User: The target is an acyl carrier protein, possibly one domain of it.
Target sequence: MNTRIRELLARHGALPVGVDSLADEADLYEAGLTSFASVQLMLALEEAFDIEFPDSLLNRKSFSSIAAISAAVASLRPEQQVA
The starting binder is an antibody Fv.
Starting heavy (HC) and light (LC) chains: VH: EVQLVESGGGLIQPGGSLRLSCAASGLTISSSIMSWVRQAPGKGLEWVSVIRTARRIYYADSVKGRFTISRDNSKNTLYLQMNSLRAEDTAVYYCAREEEANPSWGQGTLVTVSS VL: DIQMTQSPSSLSASVGDRVTITCQASQDILSWFNWYQQKPGKAPKLLIYDATNLQTGVPSRFSGSGSGTDFTFTISSLQPEDIATYYCQQLDLTEFTFGQGTRLEIK

A model of the two together, with the target as the first chain:
């Protein structure tokens, strides 16, 4: 999951640093993730994982780190589908 | 050069319907995040609707259920179908392409809802 | 829903004055925030994006500051061509909201 998230972040995040340099817990907004790039990343995640984020997860916290994104995606995919 | 040109505004009675069009050049509507923003005469800007993908469409509460945003990719055109129009819908309607540092705006089309 | 409270609603100042307009968000929006200028009969024009970044071609007398909930727009030395209405805008992952606007006049 985190490898796929890192690929999408590299493609859509427009970060000034390489995604490989970011810890899973690193704050992505501090690393340069903009509002527009966050929207693009959200849309890319929905397509890549075949999910639809509910309004309760469409907030700044859900996309604040690779770990936060992973938790949000995992909460929408049943364990038996992810495993 | 990006250009957005709105059309379809006019005078309509309450309860009527209009469809606004926004023809685009210099960008591809199907790959753009597009929105409608309106401004009542002498009033501030009010966001109306955004289409981010075919499945990611949002509306302001004031228009939800009455207005429908859509696009025709073969004509590179954005639409706003406005039904059950009310006097408070009277405004200049702008289409816009969202972008981080350089959003594009049309010049607007006037919709007047009056008896 | 995020509400934006913009102050003042109107403002009159002399050429050369420092002008300050503020906008408060009902919750923390980071720097997901823009300032727009609108002249009568024209579409809005982006001046400042992501709270602090000047759009290309915008004069350096315009500036923005703040993050979180409190945002400030400043004109360091008001010019006659700055007569306009100014709007703050917040952006989120679904929708966005404008402040009610500040009409700026030269006295």
């Amino acid at each position: 999951m985190n490898t796929r998230i890192r690929e999408l972040l590299a493609r859509h995040g427009a970060l000034p640093v390489g995604v490989d340099s970011l810890a899973d817990e690193a704050d992505l907004y501090e690393a340069g993730l903009t509002s527009f790039a966050s929207v693009q990343l959200m849309l890319a995640l929905e397509e890549a994982f075949d999910i639809e984020f509910p309004d309760s997860l469409l907030n700044r916290k859900s996309f604040s780190s690779i770990a936060a994104i992973s938790a949000a995606v995992a909460s929408l995919r049943p364990e038996q589908q992810v495993a | 050069e990006v250009q957005l040109v709105e059309s379809g505004g006019g005078l309509i009675q309450p309860g009527g319907s209009l469809r606004l069009s926004c023809a685009a050049s210099g960008l591809t509507i199907s790959s753009s995040i597009m929105s409608w923003v309106r401004q009542a005469p002498g009033k501030g800007l009010e966001w109306v609707s955004v289409i981010r993908t075919a499945r990611r469409i949002y509306y302001a509460d004031s228009v939800k259920g009455r207005f429908t945003i859509s696009r025709d990719n073969s004509k590179n055109t954005l639409y706003l179908q406005m039904n059950s129009l009310r006097a408070e819908d009277t405004a200049v309607y702008y289409c816009a392409r969202e972008e981080e540092a350089n959003p594009s705006w049309g010049q607007g089309t006037l919709v007047t809802v009056s008896s | 829903d995020i509400q934006m409270t913009q102050s003042p609603s109107s403002l009159s100042a002399s050429v050369g004055d420092r002008v300050t307009i503020t906008c408060q968000a009902s919750q923390d929006i980071l720097s997901w925030f823009n300032w727009y200028q609108q002249k009568p009969g024209k579409a809005p024009k982006l001046l400042i994006y992501d709270a602090t970044n000047l759009q290309t071609g915008v004069p350096s007398r315009f500036s923005g500051s703040g993050s979180g909930t409190d945002f400030t727009f400043t004109i360091s030395s008001l010019q006659p061509e700055d007569i306009a209405t100014y709007y703050c805008q917040q952006l989120d992952l679904t929708e966005f909201t404008f402040g009610q606007g500040t009409r700026l006049e030269i006295k």
Where does it sit?

Advisor: On a helical face of the target, plus the loops beside it. Numbering runs sequentially along each chain. The target offers an oily patch (F36, V39, M42, L43, L58, F63), acids at E46, D50, E52 and D55, and one prominent base, R60. HC lies mostly over the V39 to D55 side, while LC covers Y29, S35, R60 and the pocket around F63. The poses are modelled, and every verdict on binding here is likewise a computed judgment, drawn from how a structure prediction model rates the interface; nothing is measured.

User: The first round combines three substitutions: HC R56Q in CDR-H2, HC E100Q in CDR-H3 and LC L93F in CDR-L3. Is predicted binding increased, decreased or unchanged?

Advisor: At the start, HC R56 packs against target L43, forms a salt bridge with E46 and hydrogen-bonds to the backbone of F53. HC E100 touches T34 and F36, with a hydrogen bond to T34. LC L93 sits among S38, V39, L58, N59 and F63. Predicted binding is increased, by a large margin, so the trio becomes the running best. Q56 now hydrogen-bonds to E46 and reaches M42, Q100 keeps its contacts, and F93 adds M42. The larger aromatic ring probably fills the oily pocket better, but this round can't divide the credit.

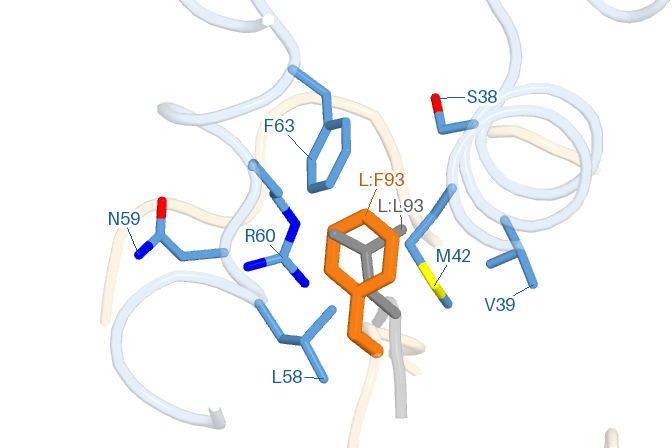
LC L93F, with the old side chain in gray, the new one in orange and target residues S38, V39, M42, L58, N59, R60 and F63 in blue. These views use one predicted model apiece and draw its polar contacts as dashes; the description keeps to bonds found in a majority of the models.

User: Next, LC I29V in CDR-L1 with LC D50Y in CDR-L2. Does the pair weaken or strengthen the modelled association?

Advisor: In the running best, I29 packs on target R60, and D50 hydrogen-bonds to S35, both side chain and backbone. The pair is predicted to weaken binding greatly, and the running best stays. V29 still meets R60, but Y50 trades S35 for the backbone of Y29 and contact with T34. Losing the small acid's bonds to S35 may be the cost, though the two changes aren't separated.

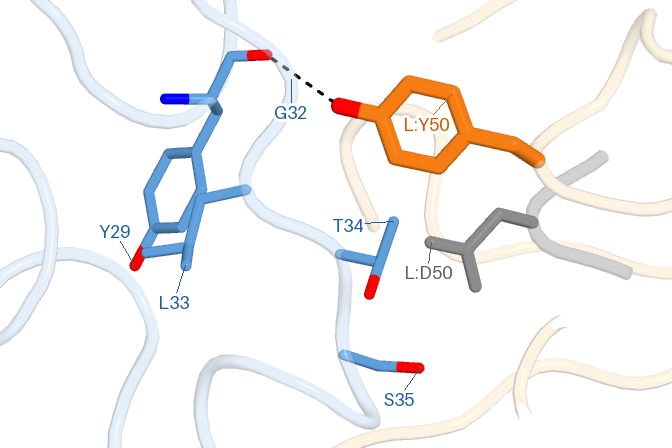
LC D50Y beside target residues Y29, G32, L33, T34 and S35.

User: What about HC R52N in CDR-H2, again with LC D50Y? Does predicted affinity stay intact?

Advisor: HC R52 lies against target V39 and L43, and LC D50 holds S35 as before. No, predicted affinity drops sharply, and the running best is kept. The model gives no dependable placement for this variant, so there are no new contacts to interpret. A short polar asparagine plausibly suits an oily patch poorly, but either substitution could be responsible.

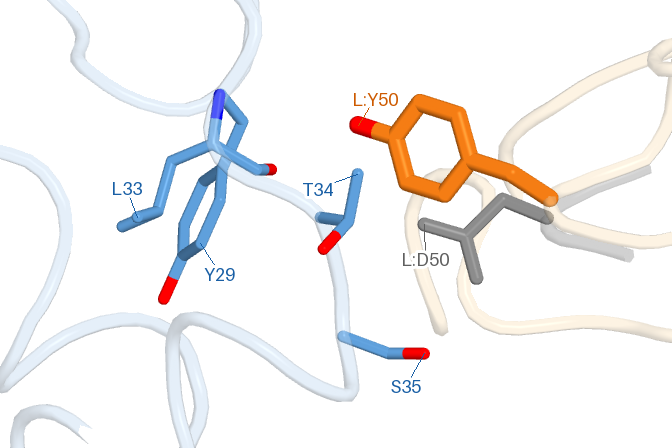
LC D50Y, with the variant laid onto the earlier design's pose, near target residues Y29, L33, T34 and S35.

User: Now HC T53S in CDR-H2 and LC L30Y in CDR-L1. Can this variant out-bind the running best in the predictions?

Advisor: HC T53 only grazes target L43, while LC L30 rests on Y29 and R60. The prediction is a tie, so the running best isn't replaced. S53 grazes L43 just as T53 did, and Y30 covers the same two residues. With the direct contacts so similar, a level result is unsurprising.

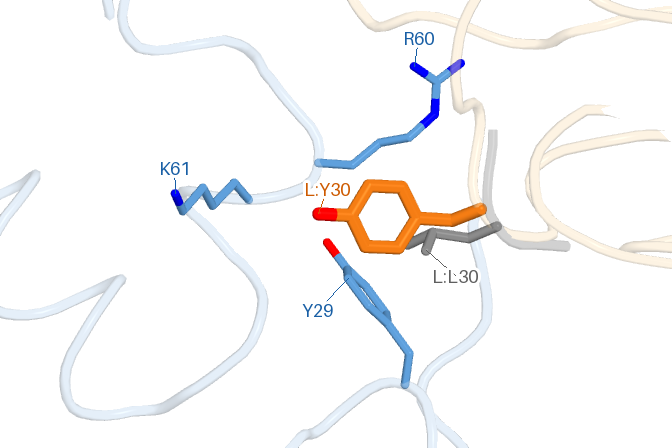
LC L30Y beside target residues Y29, R60 and K61.

User: The next round has HC R52L, LC I29L and LC W32Y. How would you classify the predicted effect?

Advisor: HC R52 covers target V39 and L43, LC I29 packs on R60, and LC W32, in CDR-L1, spans Y29, S35, S38 and R60. Predicted binding is decreased, by a lot, and the running best stands. L52 keeps only V39, L29 shifts to a backbone hydrogen bond with S35, and Y32 touches F36 instead of its old partners. Tyrosine's smaller ring may not span what tryptophan did, but three changes share the blame.

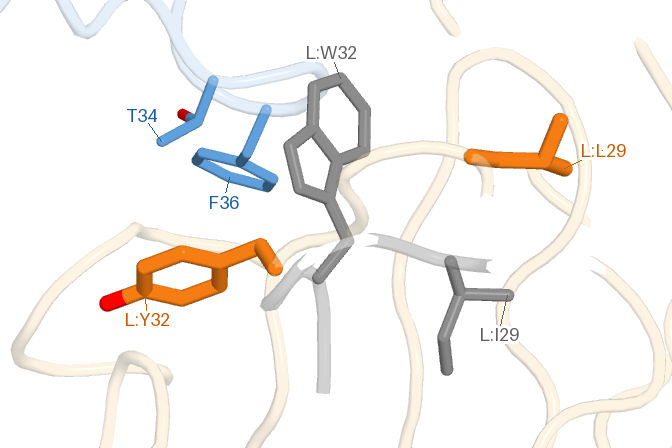
LC W32Y and I29L, with the old binder laid onto the new pose, near target residues T34 and F36.

User: Take LC F93L alone. Does it weaken or strengthen the predicted association?

Advisor: F93 packs against target S38, V39, M42, L58, N59 and F63. Leucine is predicted to weaken binding greatly, so F93 stays. L93 loses S38 and M42. This isolates the position: phenylalanine matters here, probably because its larger ring fills the pocket more fully, and it likely supplies much of the first round's gain.

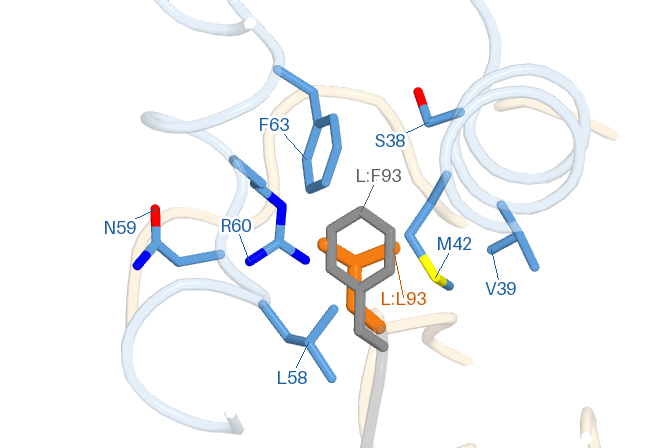
LC F93L among target residues S38, V39, M42, L58, N59, R60 and F63.

User: Next come HC T53S and HC Y58R, both in CDR-H2. Is predicted affinity left intact?

Advisor: T53 grazes target L43, and Y58 makes only slight contact with D55 and L58. No, predicted affinity actually increases, a plain gain, and the pair joins the running best. R58 forms a salt bridge with D55, while S53 still makes only light contact. Opposite charges meeting probably helps, although the pair isn't split.

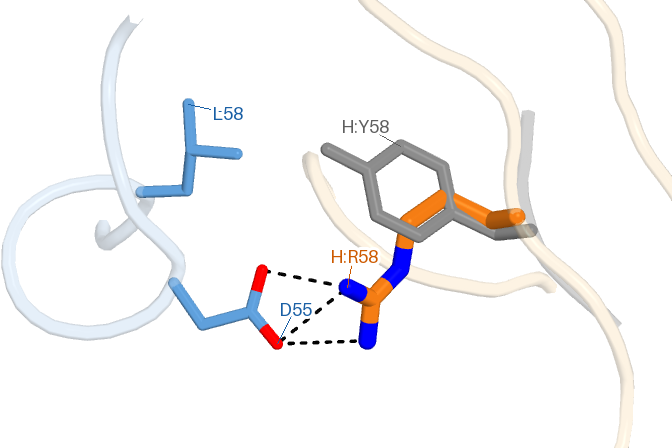
HC Y58R beside target residues D55 and L58.

User: Can LC L91F, in CDR-L3, out-bind this new running best in the predictions?

Advisor: L91 uses its backbone to hydrogen-bond with target R60. The variant is predicted to tie, and L91 remains. F91 keeps that backbone bond and adds packing on S35. The extra ring perhaps gains little against a small polar serine.

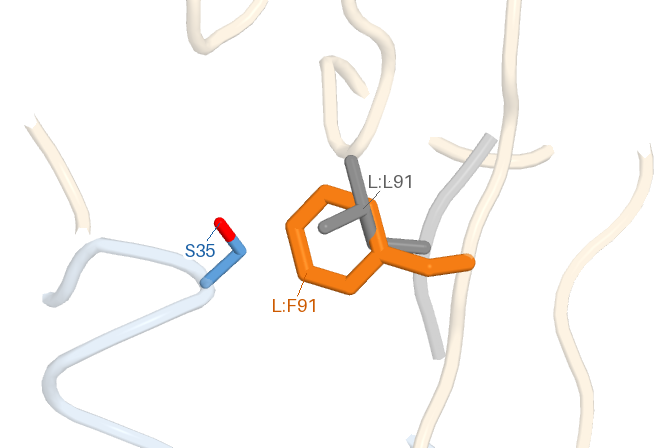
LC L91F beside target residue S35.

User: HC R52Y on its own: is predicted binding increased, decreased or unchanged?

Advisor: R52 packs on target V39 and L43. Predicted binding is increased, plainly, and Y52 enters the running best. It touches the same two residues, so the contact list alone doesn't explain the gain. An aromatic ring probably suits these oily side chains better than a charged arginine.

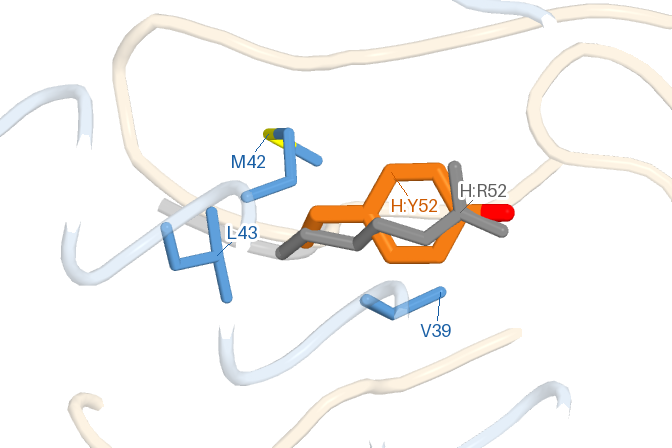
HC R52Y over target residues V39, M42 and L43.

User: Does LC D92E, in CDR-L3, weaken or strengthen the predicted association?

Advisor: D92 forms a salt bridge with target R60. The substitution is predicted to weaken binding, and D92 stays. E92 keeps the salt bridge, so the contacts don't account for the loss. The longer side chain may simply fit less well.

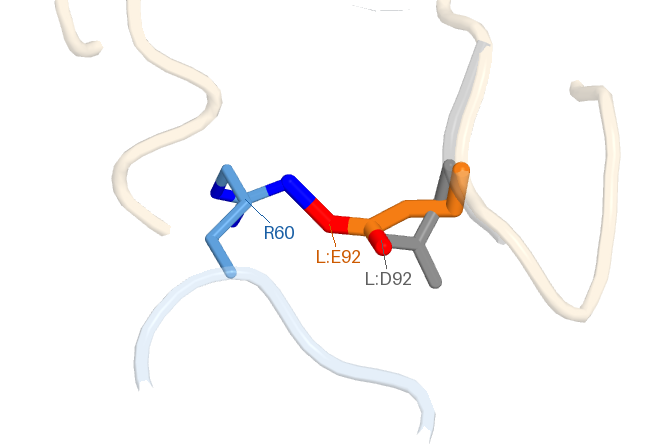
LC D92E beside target residue R60.

User: Another triple: HC R55N in CDR-H2, LC I29A and LC F93N. Does predicted affinity survive?

Advisor: R55 forms a salt bridge with target D50, hydrogen-bonds to the backbone of I51 and packs on E52. I29 covers R60, and F93 fills its pocket by S38, V39, L58, N59 and F63. No, predicted affinity drops steeply, and the running best is unchanged. N55 merely brushes E47, A29 makes only faint contacts, N93 keeps L58 alone, and the whole pose shifts. Lost charge pairing and lost bulk may both contribute, in shares this round can't settle.

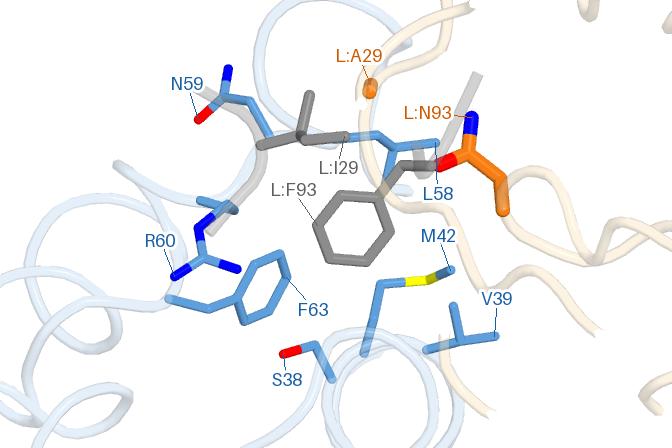
LC F93N and I29A near target residues S38, V39, M42, L58, N59, R60 and F63.

User: Can LC F93M out-bind the running best, as predicted?

Advisor: F93 packs on target S38, V39, L58, N59 and F63. The variant is predicted to fall short, so F93 is kept. M93 touches all of those and M42 too, so contact count isn't the explanation. Losing the aromatic ring is the likelier cost, consistent with leucine's result.

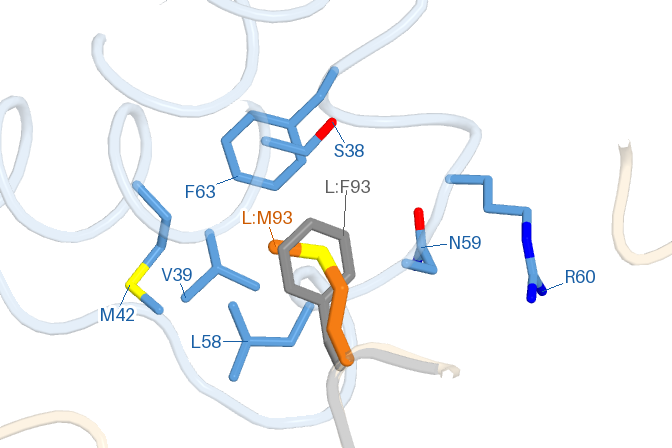
LC F93M among target residues S38, V39, M42, L58, N59, R60 and F63.

User: And HC Q56M alone? Classify the predicted effect.

Advisor: Q56 packs on target M42 and E46, hydrogen-bonds to E46 and also bonds to the backbone of F53. Predicted binding is decreased, by a large margin, and Q56 stays. M56 packs on M42, L43 and L58 but makes neither hydrogen bond. More oily contact apparently doesn't repay the lost polar ones.

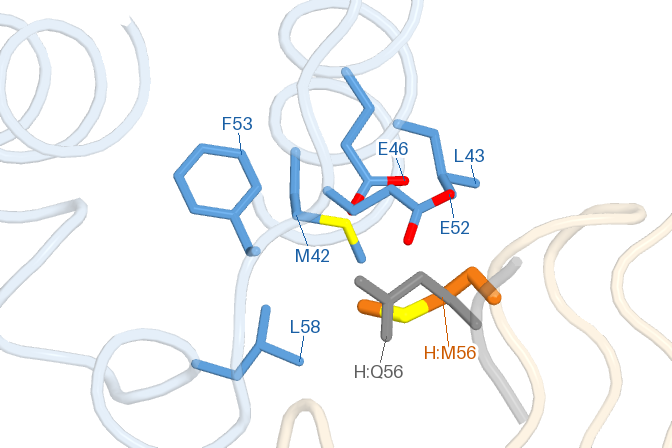
HC Q56M near target residues M42, L43, E46, E52, F53 and L58.

User: Try HC Q56R, HC Q100E and LC F96T, in CDR-L3, together. Weaker or stronger, by prediction?

Advisor: Q56 holds target E46 and the F53 backbone, Q100 packs on F36, and F96 has no steady target contact. The trio is predicted to weaken binding, and the running best stays. R56 gains a salt bridge with E46 and keeps the F53 bond, E100 regains T34, and T96 still touches nothing steadily. These contacts don't explain the loss, and the substitutions aren't separated.

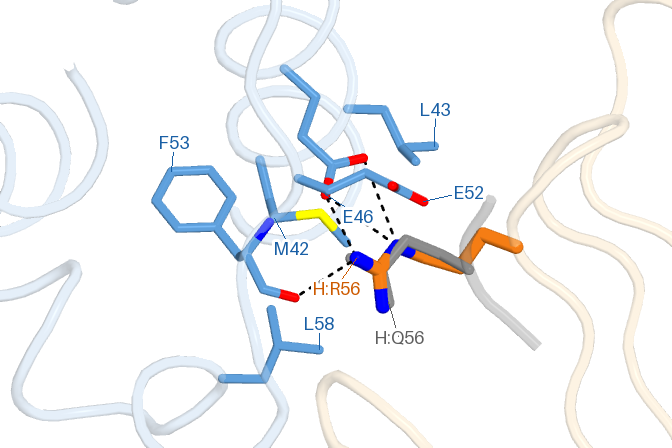
HC Q56R near target residues M42, L43, E46, E52, F53 and L58.

User: Now HC Q56L with LC F93Q. Does predicted affinity remain intact?

Advisor: Q56 makes its hydrogen bonds to target E46 and the F53 backbone, and F93 occupies the pocket lined by V39, L58 and F63. No, predicted affinity drops heavily, and the running best holds. L56 packs only on L58, and Q93 barely reaches L58 and N59. The swap puts an oily chain where polar bonds were and a polar one in an oily pocket, a likely double cost.

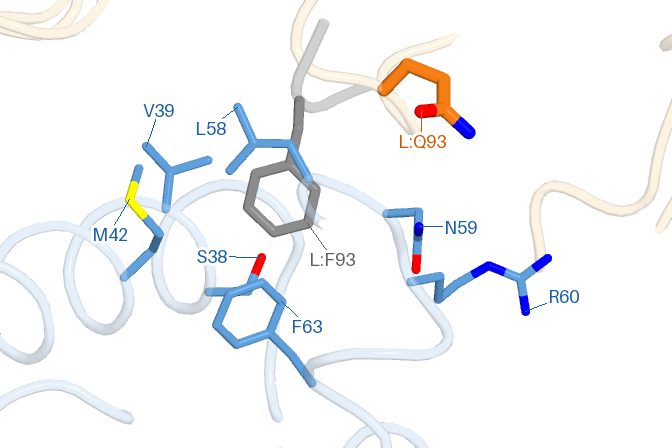
LC F93Q among target residues S38, V39, M42, L58, N59, R60 and F63.

User: Which design is best overall?

Advisor: The one carrying HC R52Y, T53S, R56Q, Y58R and E100Q with LC L93F. It is predicted to bind far better than the start, with a confidently modelled interface.
Best design, heavy and light chains: VH: EVQLVESGGGLIQPGGSLRLSCAASGLTISSSIMSWVRQAPGKGLEWVSVIYSARQIRYADSVKGRFTISRDNSKNTLYLQMNSLRAEDTAVYYCAREEQANPSWGQGTLVTVSS VL: DIQMTQSPSSLSASVGDRVTITCQASQDILSWFNWYQQKPGKAPKLLIYDATNLQTGVPSRFSGSGSGTDFTFTISSLQPEDIATYYCQQLDFTEFTFGQGTRLEIK

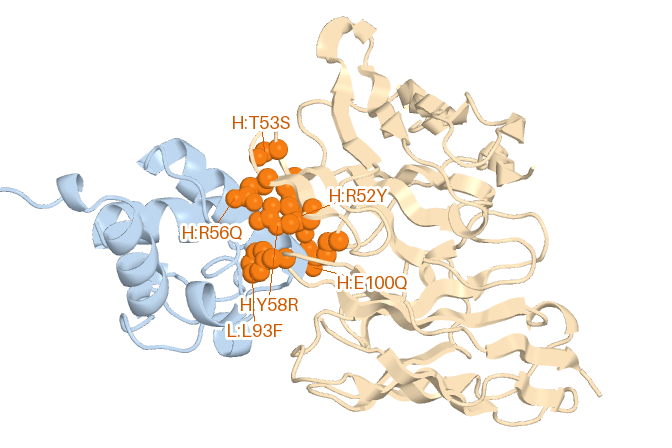
The whole final complex, with the target in pale blue, the binder in pale orange and the side chains that differ from the start as orange spheres.

User: So what does this target want from a binder?

Advisor: The predictions favor an aromatic ring at LC 93, in the pocket of V39, L58 and F63. Leucine and methionine each lose on their own, and asparagine and glutamine lose in combinations. They also favor tyrosine at HC 52, over V39 and L43; asparagine and leucine fare badly there, though always alongside other changes.

HC 56 wants a polar side chain that hydrogen-bonds to E46 and the F53 backbone. Methionine alone fails, leucine fails in company, and arginine's poorer showing is tangled with other changes. Around the target's acids, arginine looks useful at HC 55 for D50 and at HC 58 for D55, but neither is tested alone. For R60, aspartate at LC 92 is preferred over glutamate.

Keeping LC D50 near S35 and LC W32 across Y29 and R60 seems prudent, since rounds that change them lose, again in combinations. LC 91 tolerates phenylalanine, and LC 30 appears to tolerate tyrosine. HC 53 and HC 100 remain unresolved. Above all, avoid polar side chains in the F63 pocket and purely oily ones facing E46.